The target is an FkbM family methyltransferase from Helicobacter.

Target sequence: MKKEDVVTLKLTDEDVEYKMYLPFKETDYIQKIVNETKQPYEYDMLQAMLQRIPKGGVVLDVGMNIANHSLFLAANGYKVFSFEANPKMSAIAKKSIALNGFENKIKVYEMGVSNREEVAHFAEEIPYNYGAMSLTQGAPSSAGGGKLQAPRRP

Starting minibinder: EIKLTNTIESVEDDPEKGELTVTIKQETSDGDVKKEMTLTFTKVNGEYELKKATGKEDVDPDAPGYTDLWNFEVKDSDGDILKISQIDNVLPN

Folding the sequences together gives this model.
Amino acid sequence: MKKEDVVTLKLTDEDVEYKMYLPFKETDYIQKIVNETKQPYEYDMLQAMLQRIPKGGVVLDVGMNIANHSLFLAANGYKVFSFEANPKMSAIAKKSIALNGFENKIKVYEMGVSNREEVAHFAEEIPYNYGAMSLTQGAPSSAGGGKLQAPRRP
Amino acid sequence: EIKLTNTIESVEDDPEKGELTVTIKQETSDGDVKKEMTLTFTKVNGEYELKKATGKEDVDPDAPGYTDLWNFEVKDSDGDILKISQIDNVLPN
């Protein structure tokens, strides 16, 4: 890992500092922006999300890429489960995670939602499985289905 | 205009295994299912850990990038609350 490929992000608004590994900072769109700005990609959006993520919860970062969002959230004290099917991107993300000692805050799953099934049968039957999932109405009394939706960001 | 909505499709609590399984479905406003994730959590020292995940997603490689945030709460059989913040990304390459 080359030292010139490591960028330090010092974010005074959040009072956090962390590092990112950017081996393709000259060609990759996200990596180029992070290298040029010394801020995470879509920083304003991340700041807005930070105010809306409940404390004490878990975060799912689906399609994490190089962990741009996951690293920001971990630096701000969140536990993150992060999903990326592209092994090139997950390898970069894991190096950034290690640079910051975030291995206990960010757990990486090298899979896309459509890339691998841990439980057979249900991705291939999606229309019927989605309808059949109303079985939660018959779940034990302690099982709760909560629906809290953030508005789609404009 | 087509909007995406995430909902909790199902919650299955298995106290004998110590597992809480949550299925989250993403649909368009006209009823097309775009993503489904089934997430199995365990509690370790009072904190939730993700044990496994499965699912399917219909990804258009030519679609414009986006990021969305969804917050869910799920109550387990002990009365404890699992708070889930799901960030859905289609990030540019």

All structures and effects on binding described here are computed predictions, not laboratory measurements.

The first design makes the binder mutations Leu39Pro/Leu50Gln/Lys83Glu/Asn89Pro. Leu39 grazes target Leu60 and Phe83, and Leu50 packs against target Phe81, Phe83 and Tyr109. Lys83 and Asn89 pair their backbones with target Val58 and Val62, and Asn89 also hydrogen-bonds to target Asp61 and His69. After these mutations, the binder is predicted to bind far more loosely. No reliable pose emerges. Proline cannot donate a backbone hydrogen bond and glutamine suits an aromatic patch poorly, so several mutations could be responsible.

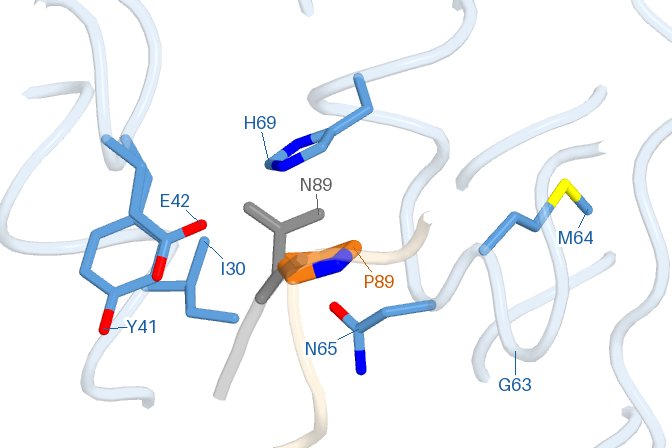
Asn89Pro near target Gly63, Asn65 and His69, with the old side chain gray, the new one orange and target residues blue. Dashes in these pictures mark polar contacts in a single prediction; a bond that most other predictions lack is treated as absent in the text.

The starting design remains the incumbent and receives Met37Leu/Glu57Phe. Met37 lies against target Val62 and Phe83, and Glu57 against target Val113. The pair is expected to make it bind the target much as before. In a shifted pose, Leu37 keeps only Phe83, while Phe57 settles on target Val62 and Met111. Hydrophobic gains and losses may cancel, and neither mutation is kept.

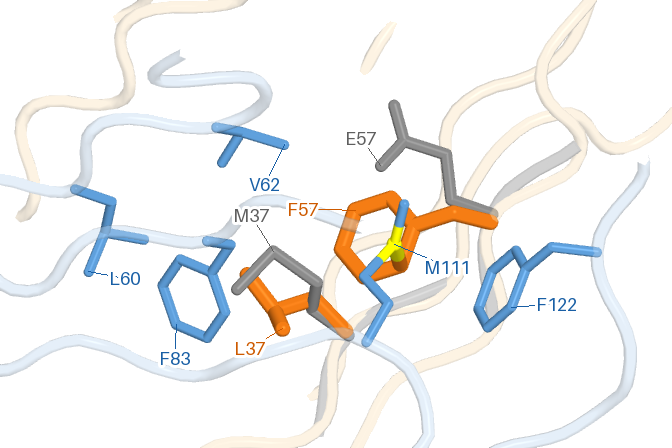
Glu57Phe and Met37Leu by target Val62, Phe83 and Met111, with the old binder laid onto the new pose.

Asp13Glu/Asn89Ser changes a residue with no steady target contact and the asparagine bonded to target Asp61 and His69. Little effect on affinity is expected. Ser89 gives up those bonds but keeps the backbone pairing with target Val62, suggesting that the asparagine side chain is dispensable. The incumbent stays.

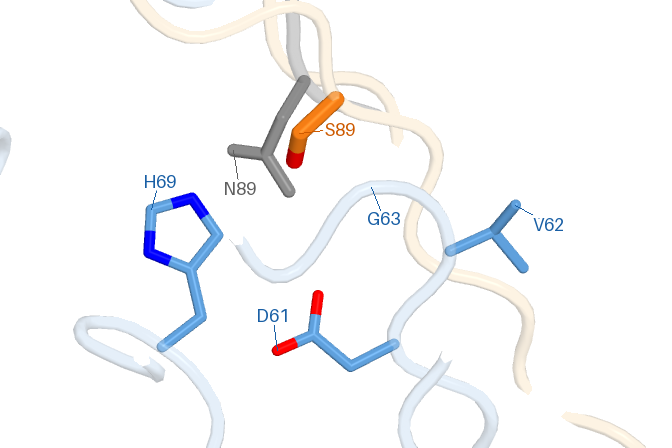
Asn89Ser beside target Asp61, Val62, Gly63 and His69.

In Ile8Glu/Glu57Asp, Ile8 has no lasting target contact and Glu57 rests on target Val113. With these mutations, the modelled hold on the target loosens greatly. The shorter Asp57 only brushes Val113, and Glu8 makes no steady contact. Lost reach may matter, as may a charge replacing a hydrophobic strand residue that could support the binder's fold.

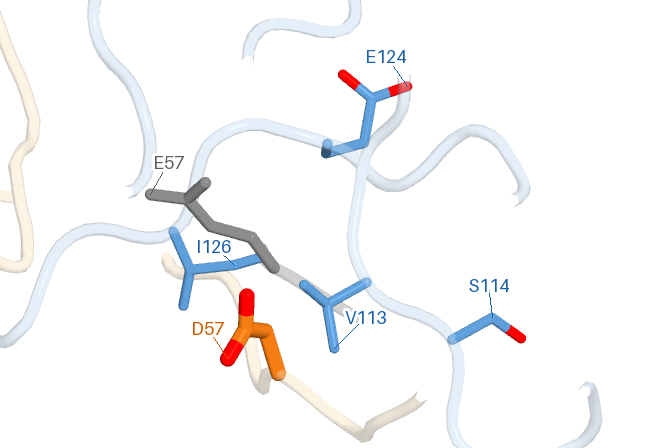
Glu57Asp near target Val113 and Ser114.

Glu36Thr/Leu69Gly alters Glu36, which does not engage the target, and Leu69, which packs against target Met49 and Ile53. The binder is then predicted to bind far more weakly. Gly69 loses both contacts, and binder Thr67 leaves target Met45 as the pose shifts. Removing the hydrophobic cover from this target helix is the likelier cause, though it is not tested alone.

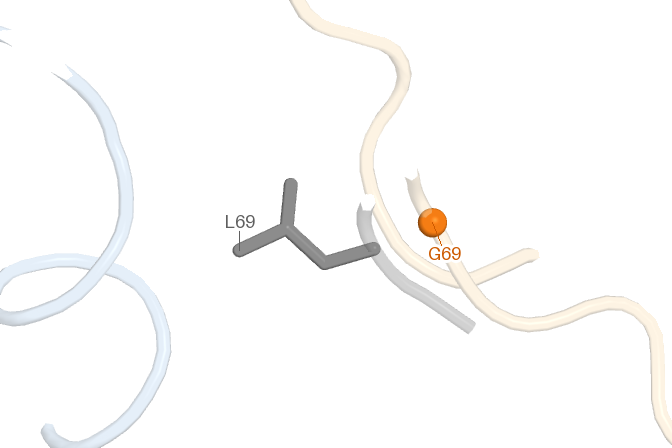
Leu69Gly, with the old binder laid onto the new pose and no target residue close enough to draw.

The next design is Glu9Ser/Val11Glu/Ala53Glu/Glu57Lys. Glu9 and Val11 have no steady target partners, while Ala53 touches target Phe83 and Glu57 target Val113. The prediction is that it binds the target much worse. Glu11 meets target Leu135, Glu53 lies on target Phe83 and Met111, and Lys57 only skims target Val62 and Gly63. Placing charges against nonpolar side chains is probably costly.

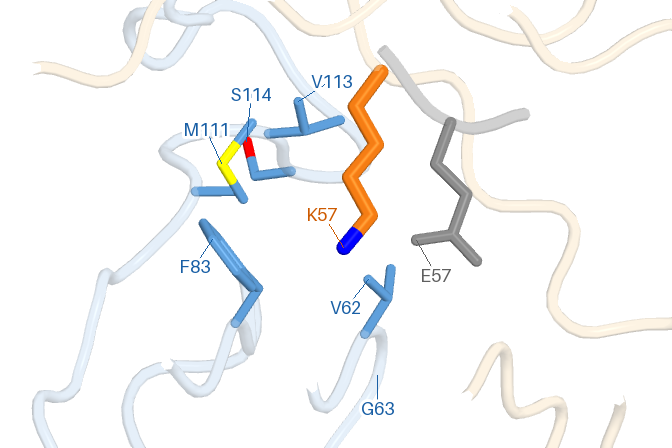
Glu57Lys among target Val62, Gly63, Met111 and Val113.

Thr42Val/Asp58Thr/Asp68Gly/Asn89Ser changes three residues without steady target contacts, plus Asn89, the partner of target Asp61, Val62 and His69. The computed effect on affinity is beneficial, and this design becomes the incumbent. Thr58 lightly touches the target loop around Asn115 and Glu118, Gly68 grazes target Met49, and Ser89 keeps its backbone pairing. The shifted pose brings binder Thr28 and Lys34 onto target Phe122. Asn89Ser gave no gain in its earlier pairing, so the other mutations probably contribute, perhaps by removing a negative charge near an acidic loop.

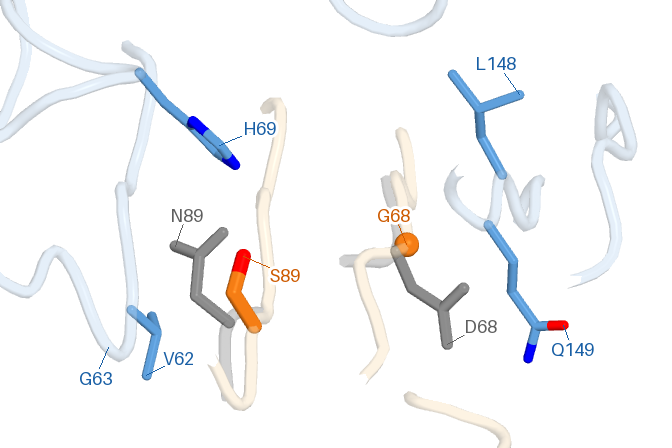
Asn89Ser and Asp68Gly with target Val62, His69 and Leu148, the old binder laid onto the new pose.

On the new incumbent, Leu20Ile/Thr21Lys changes two strand residues that have no steady contact with the target. The predicted hold is essentially unchanged. Neither new side chain engages the target, which plausibly explains the tolerance, and the pair is not kept.

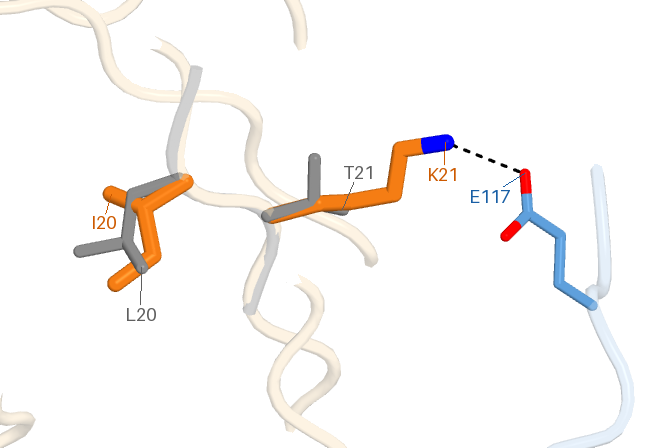
Thr21Lys and Leu20Ile with target Glu117, the old binder laid onto the new pose.

In Leu4Gln/Glu47Arg/Glu49Ile/Ser89Phe, Leu4 has no steady target partner, both glutamates form salt bridges with target Lys79, and Ser89 pairs with target Val62. Afterwards the binder is expected to bind far more loosely. It takes a different pose, the salt bridges vanish, and Phe89 presses against target Ile30, Gly63, Asn65 and His69. Lost charge pairing and a bulky ring are both plausible causes.

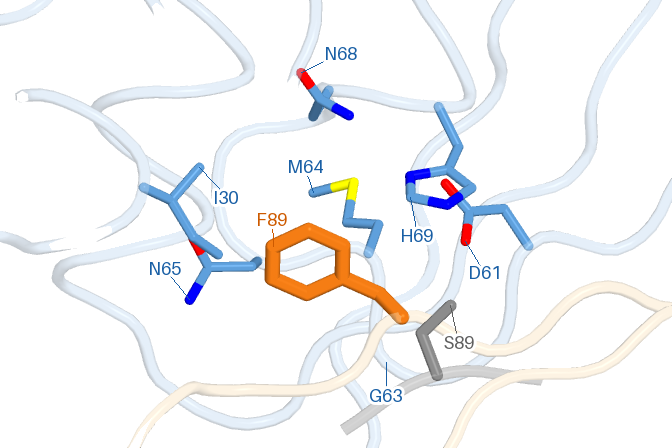
Ser89Phe among target Ile30, Gly63, Asn65 and His69, with the old binder laid onto the new pose.

Trp70Asn/Ile87Leu replaces a tryptophan without steady target contact and an isoleucine packed against target Met49 and Val59. In the model, this makes the binder bind worse. Leu87 keeps its backbone bonds but trades Val59 for target His69, Asn70 grazes target Gly145 and Gly146, and the contacts with target Phe122 disappear. Beta-branched isoleucine may suit this strand better, or the tryptophan may support the fold.

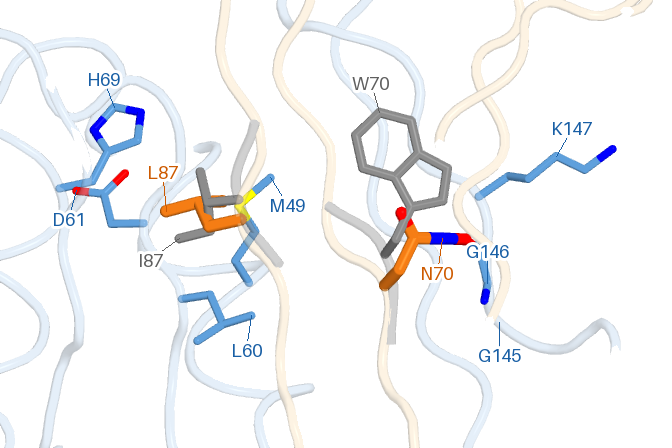
Ile87Leu and Trp70Asn near target Met49, His69, Gly145 and Gly146.

Asp88Ile/Ser89Ala changes neighbors that both meet target Val62, Asp88 by packing and Ser89 through its backbone. The predicted effect on affinity is strongly detrimental. No dependable pose is found, so contacts cannot explain the loss. This end of the strand may need polar side chains.

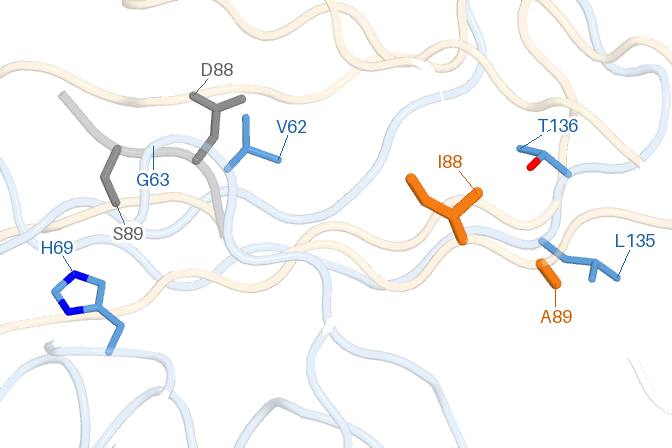
Ser89Ala and Asp88Ile near target Val62, Gly63 and His69, with the variant laid onto the incumbent's pose.

In Lys34Ser/Leu50Pro, Lys34 lies on target Phe122, and Leu50 on target Phe81, Phe83 and Tyr109. With these mutations, the computed hold loosens. Pro50 retains the leucine's contacts, but binder Ser34 and Thr28 leave Phe122, and binder Glu47 loses its salt bridge to target Lys79. Serine's short reach or strand distortion by proline could account for this.

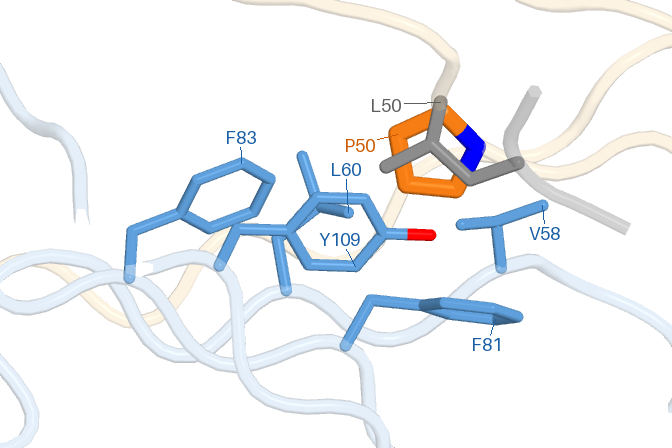
Leu50Pro against target Phe81, Phe83 and Tyr109.

Lys34Asn/Glu57Asp shortens the lysine on target Phe122 and a glutamate that now only brushes target Ser114, Asn115 and Arg116. The binder is again predicted to bind more loosely. Asp57 skims target Arg116 and Ala120, and binder Asn34 and Thr28 are off Phe122. Both substitutions at position 34 lose that ring, suggesting that length helps in this pose, although Asp57 also appeared in an earlier weakened design.

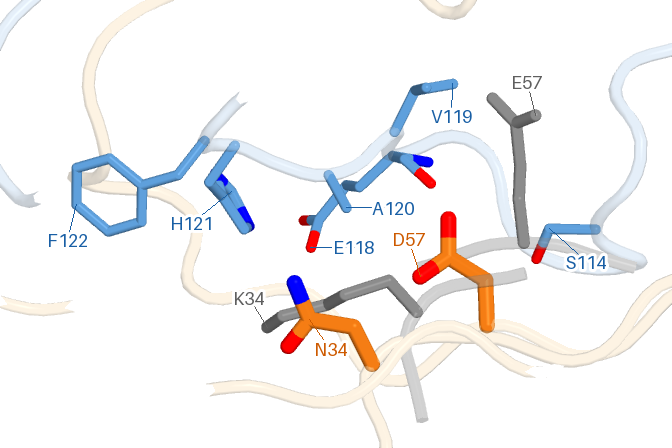
Glu57Asp and Lys34Asn near target Ser114, Ala120 and Phe122.

Leu50Ile/Gly65Pro alters the leucine on target Phe81, Phe83 and Tyr109 and a loop glycine without steady target contact. The pair is predicted to make the binder bind better, and this design becomes the incumbent. Ile50 keeps Phe81 and Tyr109, while Pro65 makes no steady contact. As the pose shifts, binder Ala53 gains target Tyr109, Gly55 pairs backbones with target Gly112, and Glu57 reaches target Ala85, although Thr28 and Lys34 leave target Phe122. Isoleucine may steady the strand and proline may stiffen the loop, but their effects are not separated.

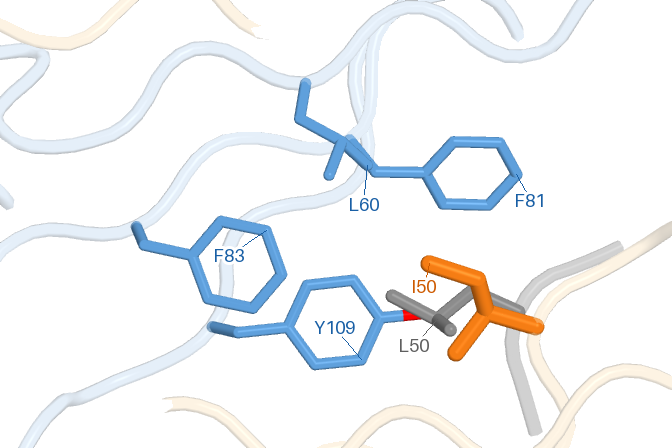
Leu50Ile beside target Leu60, Phe81, Phe83 and Tyr109.

Tyr48Trp/Glu49Tyr/Trp70Leu/Val74Met is built on that incumbent. Tyr48 grazes target Val58, Glu49 forms a salt bridge with target Lys79, Trp70 brushes target Gly145 and Gly146, and Val74 has no steady partner. The expected effect on affinity is detrimental. Tyr49 hydrogen-bonds to Lys79 and Leu70 meets target Leu135, but the new contacts with target Gly112 and Ala85 are lost. A neutral hydrogen bond may be a poor substitute for the charge pair.

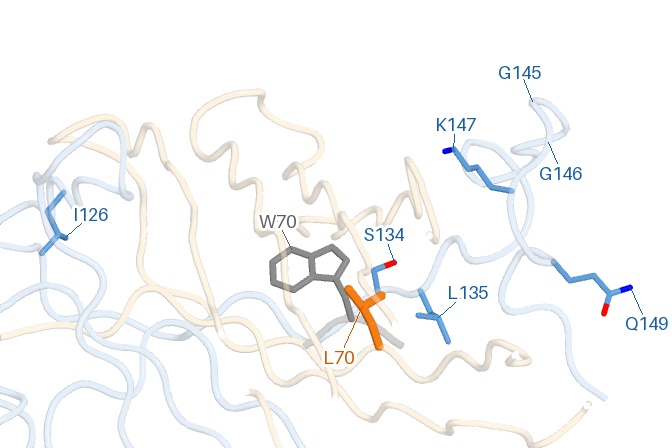
Trp70Leu near target Leu135, Gly145 and Gly146.

Leu4Asp/Trp70Leu replaces Leu4, which has no steady target contact, and the tryptophan brushing target Gly145 and Gly146. With these mutations, the predicted hold loosens sharply. Asp4 grazes target Ser142 and Lys147, Leu70 has no steady partner, and binder Met37, Phe41 and Gly55 lose target Met111, Val58 and Gly112, respectively. Every design replacing Leu4 or Trp70 fares worse despite their slight contact with the target, so they may support the binder's fold.

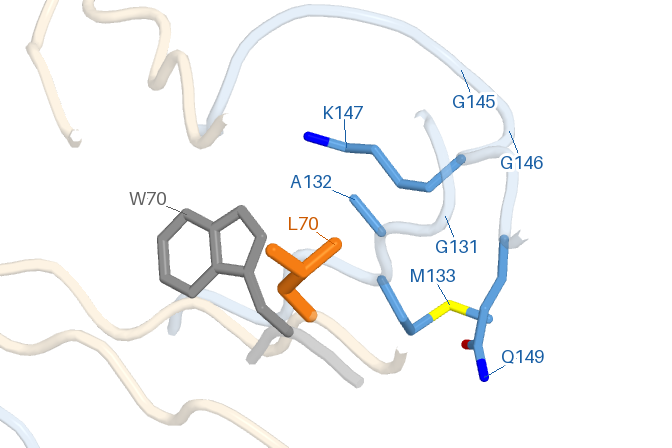
Trp70Leu near target Met133, Gly145 and Gly146.

The best design overall carries Thr42Val/Leu50Ile/Asp58Thr/Gly65Pro/Asp68Gly/Asn89Ser. Its interface is confidently modelled, and it is predicted to bind better than the starting design.

Final sequence: EIKLTNTIESVEDDPEKGELTVTIKQETSDGDVKKEMTLTFVKVNGEYEIKKATGKETVDPDAPPYTGLWNFEVKDSDGDILKISQIDSVLPN

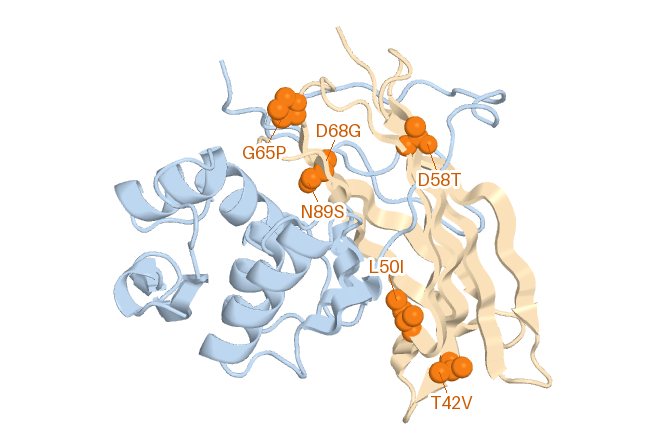
The final complex, with the target pale blue, the binder pale orange and side chains that differ from the start as orange spheres.

Against this target, the predictions favor a binder strand that pairs backbones, through positions 83, 85, 87 and 89, with target Val58, Leu60 and Val62. Position 89 accepts small polar serine or asparagine. Hydrophobic side chains flank this pairing: binder Leu69 and Ile87 cover the target's Met49 region, while Met37, Leu39, Ile50 and Ala53 cover target Phe81, Phe83 and Tyr109. Binder Leu91 and Pro92 add packing around target Ile30.

At the edges, the favored design keeps acidic Glu49 opposite target Lys79 and runs binder Gly55 to Thr58 along the target loop from Gly112 to Arg116. Long side chains at position 57, glutamate or phenylalanine, are tolerated.

The predictions argue against proline in the contacting strands, glycine at 69, charge at 53, aspartate or lysine at 57, nonpolar residues at 88 and 89, and replacing Leu4 or Trp70. Every design combines mutations, so these preferences remain inferences.